# Fitting a minibinder to a rhodanese domain

This site on a rhodanese domain-containing protein from Xanthomonadales poses a mixed chemical problem. Aromatic and aliphatic side chains lie beside acidic and basic ones, so a binder must cover nonpolar surface while leaving charged groups either paired or in water.

Target sequence: MAFRNLSPADADARARDGSLHLIDVRPSEERSIASAPVTYQGFEDGGLERLLALPKDTPLAFLCHRGGRSAQAAMYFAQQGFSELYNVVGGIDAWSLQVDPTIPRY

Starting minibinder, 87 residues: MDMPLRVAREARRLSDLPYARYLAHKALIAVMGFASEIDRLDEADFDRVADEILDELRERIARRGSRYRPDEDFEELSRAVRRILAR

Folding the sequences together gives this model.
Amino acid sequence: MAFRNLSPADADARARDGSLHLIDVRPSEERSIASAPVTYQGFEDGGLERLLALPKDTPLAFLCHRGGRSAQAAMYFAQQGFSELYNVVGGIDAWSLQVDPTIPRY
Amino acid sequence: MDMPLRVAREARRLSDLPYARYLAHKALIAVMGFASEIDRLDEADFDRVADEILDELRERIARRGSRYRPDEDFEELSRAVRRILAR
Repeated sequence: MAFRNLSPADADARARDGSLHLIDVRPSEERSIASAPVTYQGFEDGGLERLLALPKDTPLAFLCHRGGRSAQAAMYFAQQGFSELYNVVGGIDAWSLQVDPTIPRY
Repeated sequence: MDMPLRVAREARRLSDLPYARYLAHKALIAVMGFASEIDRLDEADFDRVADEILDELRERIARRGSRYRPDEDFEELSRAVRRILAR
């Protein structure tokens, strides 16, 4: 199994308690529309290289708009040898509905 | 040979426009979805595919599309990557 699913609520709680790094894989233009509290913001400007340099047992959870892109990112990191990977089910859209209704939907 | 890193590095040289950086990021994620197919490429085919992806980005940037369509832009780039890999 390349990655596990997390609900937005579980991703939020584990990012807050430090038991995983939450990564928004959307480009900055989408993040400017709607954002959640995350550990890392995007793959731009060397961000992908920095994430790939982390210890391979670092727990990573990926967040996108609705869960599709982030699942692809999780599969790619699994191929790169990362051993504890999560996808946030439903992305920031589900986060808006389930965790923080002040986050706009788009 | 790592296509997401290749695309990330090369696309930075195409344009500093926000729209171009946005599209480059979408292409980066799109290639992550074809990891198995890309792993089977030899070095020459890897370089050809990388160059064709960058040409696709250059074309889309030149069309001066200013409207951001987050899901549609990603799906269109994913289809383009699939076509390039099928060649």

All structures and outcomes here are computed, not measured, with a model judging each interface. Edits are always to the binder, and each trial is compared with the working design, the best so far.

Trial 1. R9E, in helix 1, leaves the ranking about the same. Binder Arg9 forms a salt bridge with target Glu49, whereas glutamate puts two negative charges together. Tolerance of this reversal suggests that the pair contributes little. Arg9 stays.

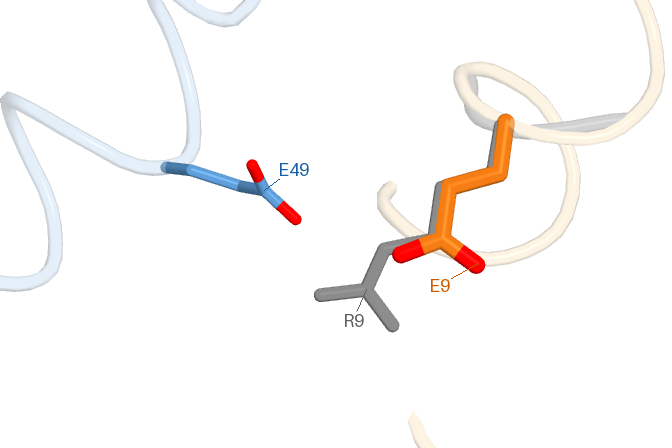
R9E beside target Glu49, with the old side chain gray, the new one orange and the target blue. The close-ups each come from a single predicted structure, whose polar contacts are dashed; only those that persist from model to model count as bonds in the text.

Trial 2. F74M, in helix 4, makes no clear predicted difference and is not kept. Methionine lies against target Arg69 as phenylalanine does, so this contact does not seem to need an aromatic ring.

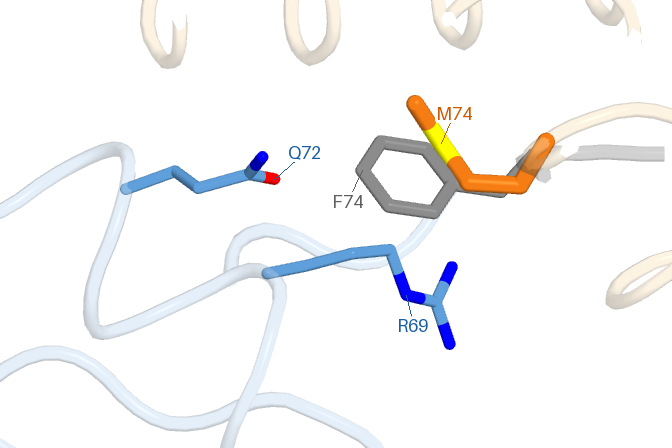
F74M with target Arg69 and Gln72.

Trial 3. I29R in helix 2 and D71R in helix 4 together rank far lower. Binder Ile29 contacts target Phe43 and Arg69, while binder Asp71 hydrogen-bonds to target His65 and pairs with target Arg66 and Arg69. Two new positive charges could be repelled here, but the model cannot place the variant reliably.

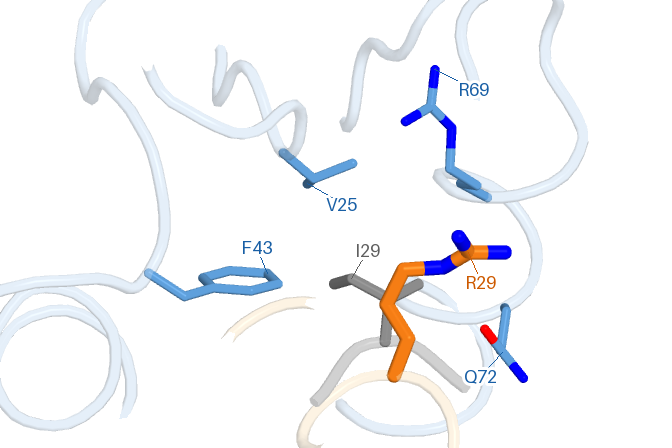
I29R with target Val25, Phe43, Arg69 and Gln72.

Trial 4. L28M in helix 2, with P70S in helix 4, brings a large predicted loss. In the working design, Leu28 meets target Phe43 and Leu48, and Pro70 meets target Glu30 and Tyr106. Both replacements are more flexible, but without a dependable pose, contacts cannot show which matters.

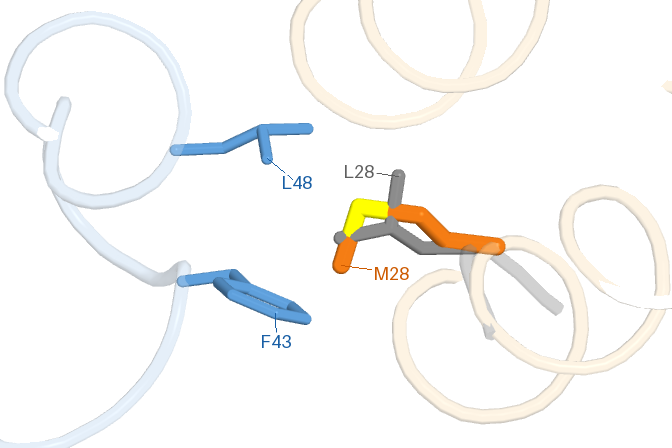
L28M beside target Phe43 and Leu48.

Trial 5. With L5V in helix 1 and Y68L in a loop, the modelled interaction gets much weaker. Binder Leu5 reaches target Leu48, Glu49 and Leu52, and binder Tyr68 rests on target Glu29. Both side chains shrink, but the new pose is too uncertain to interpret.

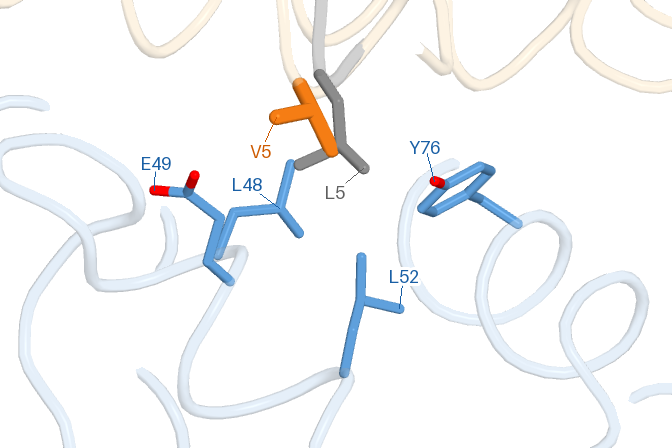
L5V with target Leu48, Glu49, Leu52 and Tyr76.

Trial 6. P4R, in helix 1, ranks lower. Arginine keeps proline's contact with target Tyr76, adds a hydrogen bond to it and reaches target Leu48. However, binder Asp2 loses its contacts with that tyrosine, and binder Leu5 loses that leucine. The long side chain seems to gain contacts at its neighbours' expense.

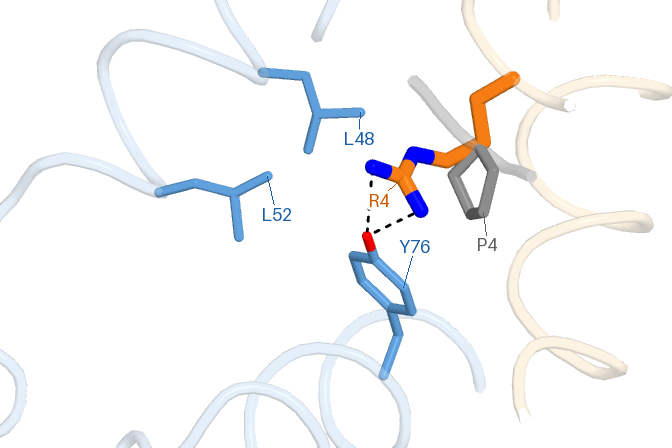
P4R with target Leu48, Leu52 and Tyr76.

Trial 7. Combining M32F in helix 2 with D71G in helix 4 gives a predicted loss. Binder Met32 sits among target Phe43, Leu48, Ala73 and Tyr76; phenylalanine keeps these and adds target Gln72. Glycine gives up the aspartate's bonds to target His65, Arg66 and Arg69. Either the rigid ring or the lost polar contacts could be responsible.

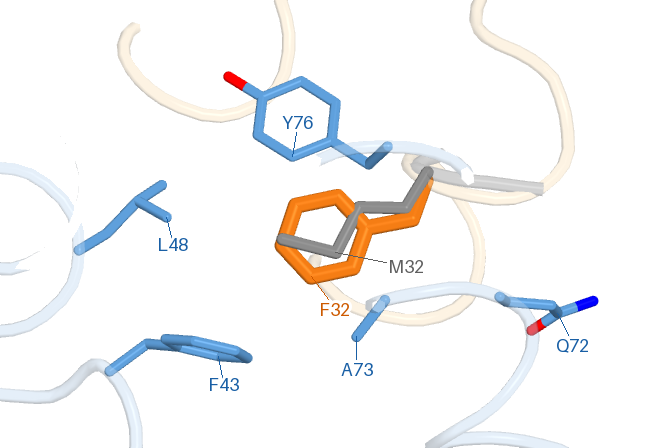
M32F among target Phe43, Leu48, Gln72, Ala73 and Tyr76.

Trial 8. The loop edit Y68H and the helix 4 edit P70N rank about level with the working design and are not adopted. Contacts with target Glu29, Glu30 and Tyr106 disappear from these positions, so they appear dispensable. This hints, without proof, that L28M and L5V mattered in trials 4 and 5.

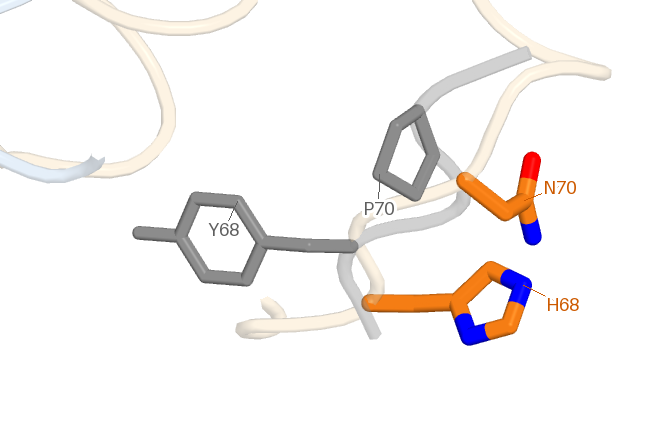
P70N and Y68H, with the old binder laid onto the new pose.

Trial 9. I29Y, in helix 2, produces a large predicted loss. Tyrosine retains contact with target Phe43 and Arg69 and adds a hydrogen bond to the backbone of target Val25, while binder Tyr22 leaves target Glu29. These contacts hardly explain the drop, though the ring may be too bulky here.

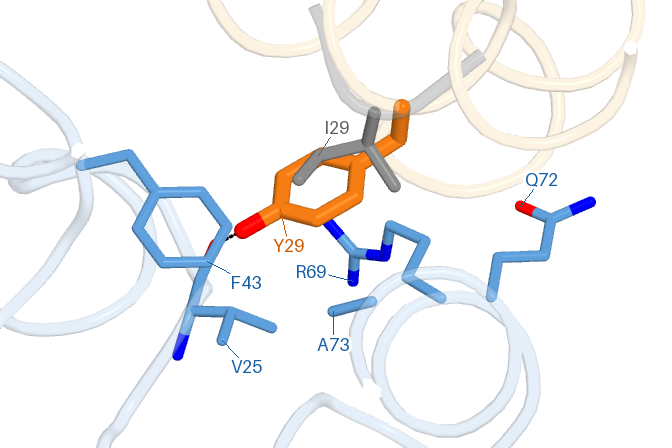
I29Y among target Val25, Phe43, Arg69, Gln72 and Ala73.

Trial 10. A8L in helix 1 and A35V in helix 2 together rank higher. Binder Ala8 has no stable contact, whereas leucine reaches target Leu48. Binder Ala35 only grazes target Gln79, whereas valine settles against it and target Tyr76. Covering more nonpolar surface probably helps, although neither edit can be credited alone. Both enter the working design.

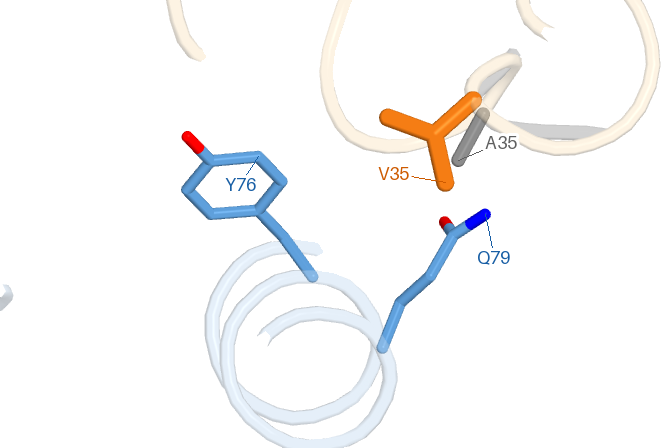
A35V beside target Tyr76 and Gln79.

Trial 11. With H25N, in helix 2, the modelled interaction gets stronger. Asparagine preserves histidine's hydrogen bond to the backbone of target Val25 and its contact with target Pro27. It trades packing against target Arg26 and Glu44 for a hydrogen bond to the latter, and binder Ile29 now touches target Val25. A compact polar group may fit these loops better. The edit is carried forward.

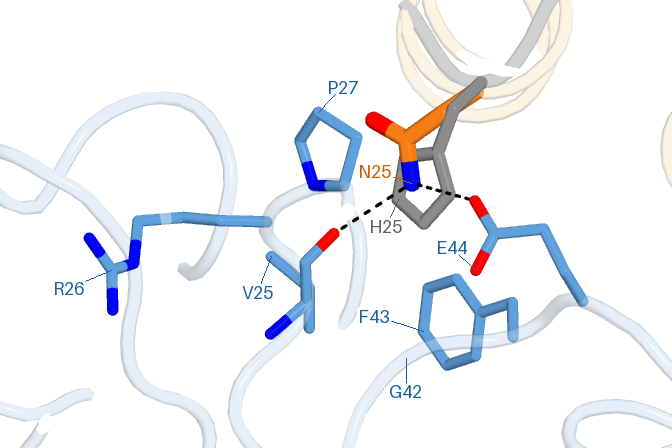
H25N with target Val25, Arg26, Pro27 and Glu44.

Trial 12. D2A, in the N-terminal loop, has no clear effect on rank. Aspartate packs against and hydrogen-bonds to target Tyr76, which alanine scarcely reaches. Salt bridges from binder Arg12 and Arg21 to target Glu49 and Asp45 also go, suggesting that none of these links is decisive. Binder Asp2 stays.

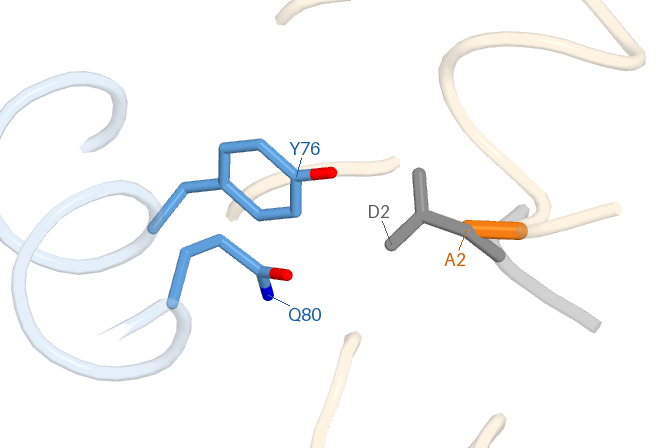
D2A near target Tyr76 and Gln80.

Trial 13. N25K, in helix 2, ranks far lower. Lysine forms salt bridges with target Glu29 and Glu44 and a hydrogen bond to target Ser28, but loses the bond to the backbone of target Val25. Histidine and asparagine both make that bond, so it may matter more than charge pairing. Binder Leu28 also loses target Leu48.

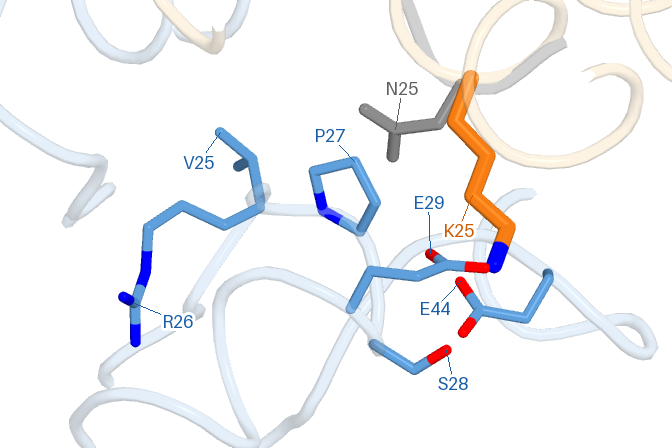
N25K with target Val25, Pro27, Ser28, Glu29 and Glu44.

Trial 14. P4A, in helix 1, yields a predicted gain and joins the working design. Alanine touches target Tyr76 just as proline does, and no new contact explains the result. It may suit the local backbone better while staying small enough to avoid the disruption seen with arginine.

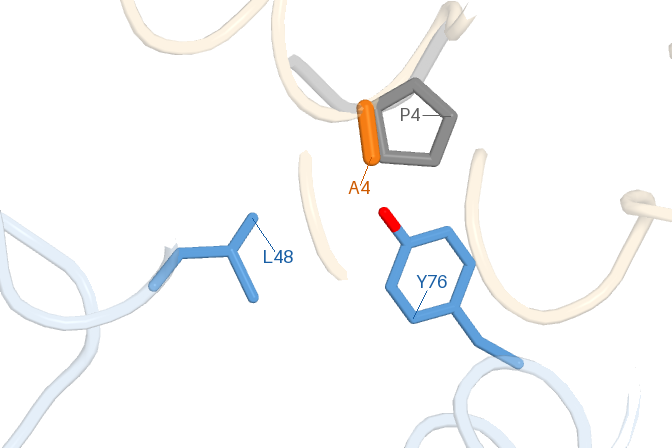
P4A beside target Leu48 and Tyr76.

Trial 15. A24R and K26L, both in helix 2, leave the modelled interaction essentially unchanged. Binder position 24 has no lasting contact either way. Binder Lys26 pairs with target Glu30 but lies near the positive target Arg69, against which leucine simply packs. Losing an attraction and a repulsion may balance out. Neither edit is kept.

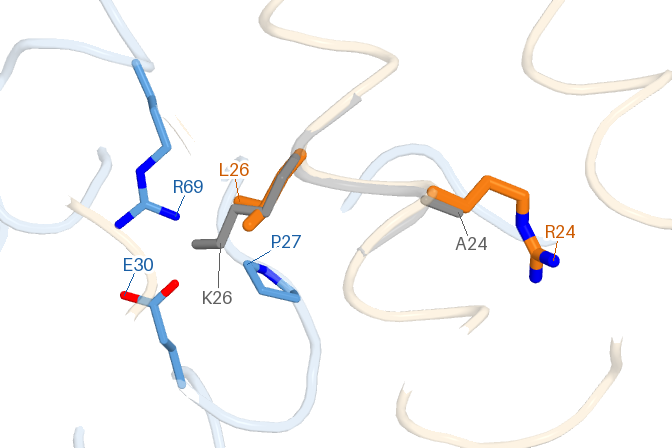
K26L and A24R with target Pro27, Glu30 and Arg69.

Trial 16. M1R, at the N-terminus, ranks about the same and is set aside. Neither side chain engages the target steadily, which probably explains why the added charge goes unnoticed.

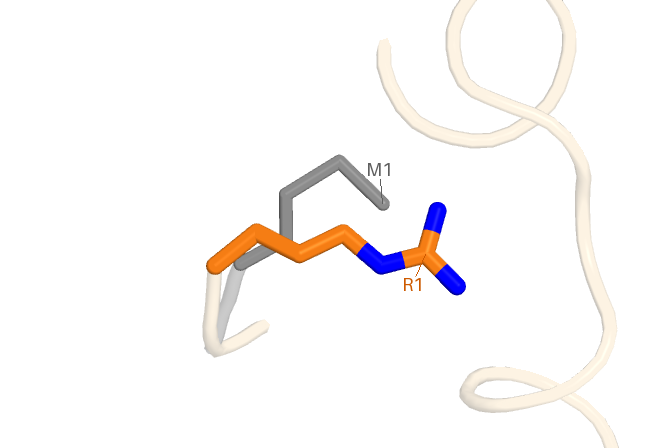
A close-up of M1R.

Trial 17. L5Y, in helix 1, makes the modelled interaction weaker. Tyrosine still meets target Glu49 and Leu52 but loses target Leu48, and the salt bridge from binder Arg9 to target Glu49 breaks. A flat ring seems to match this surface less well than branched leucine.

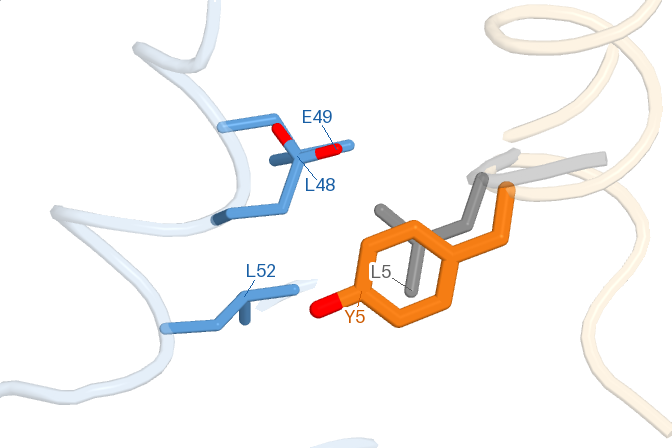
L5Y with target Leu48, Glu49 and Leu52.

Trial 18. R9Y in helix 1, paired with M32F in helix 2, ranks lower. Tyrosine replaces the salt bridge to target Glu49 with a hydrogen bond and packing, while phenylalanine again adds target Gln72 to methionine's contacts. Suspicion falls on M32F, since it appears in two losing pairs and binder position 9 tolerates glutamate, but neither pair isolates it.

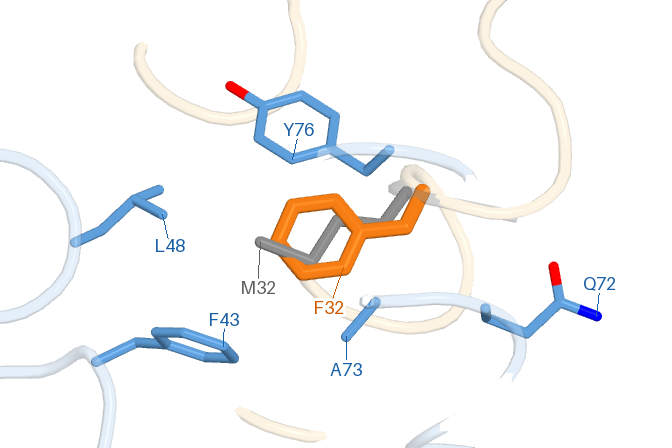
M32F with target Phe43, Leu48, Gln72, Ala73 and Tyr76.

Trial 19. L5V on its own, in helix 1, is a predicted loss. Valine, one carbon shorter, only brushes target Leu48, Glu49 and Leu52, where leucine sits closely. Taken with the tyrosine result, this suggests that both reach and shape matter. Binder Leu5 stays.

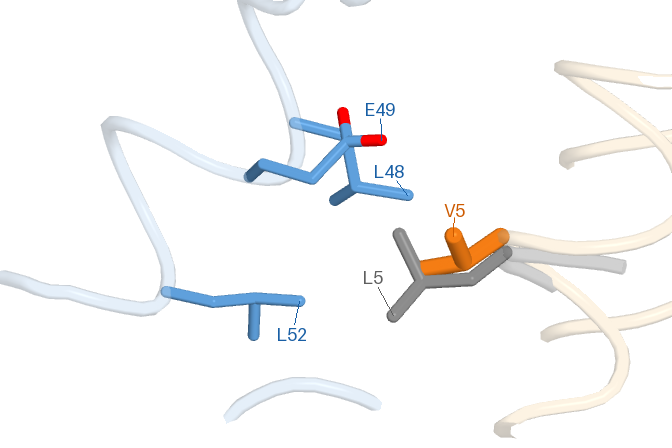
L5V beside target Leu48, Glu49 and Leu52.

The best design overall is the working design from trial 14, carrying P4A, A8L, H25N and A35V. It ranks far higher than the start, and its interface is confidently predicted.

Final sequence: MDMALRVLREARRLSDLPYARYLANKALIAVMGFVSEIDRLDEADFDRVADEILDELRERIARRGSRYRPDEDFEELSRAVRRILAR

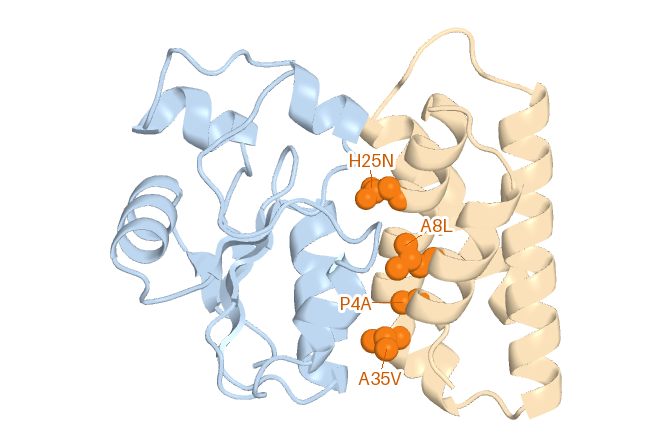
The final complex, with the target pale blue, the binder pale orange and side chains that differ from the start as orange spheres.

The predictions favor close nonpolar packing across target Phe43, Leu48, Leu52 and Tyr76. On the binder, that means leucine at 5, isoleucine at 29 and a small alanine at 4, with Leu8 and Val35 supported as a pair. Binder Leu28 and Met32 also seem worth keeping, although that evidence comes from combined edits.

Among polar contacts, the predictions favor asparagine at binder position 25, bonded to the backbone of target Val25; its bond to target Glu44 does not persist in the final model. An acidic residue at binder position 71 probably suits target His65 and Arg69, though it is never tested alone. Binder positions 1, 2, 9, 24, 26, 68, 70 and 74 each tolerate at least one replacement. The changes to avoid are tyrosine at 5 or 29, shortening Leu5 to valine, and long positive side chains at 4 or 25, even when they offer new hydrogen bonds or salt bridges.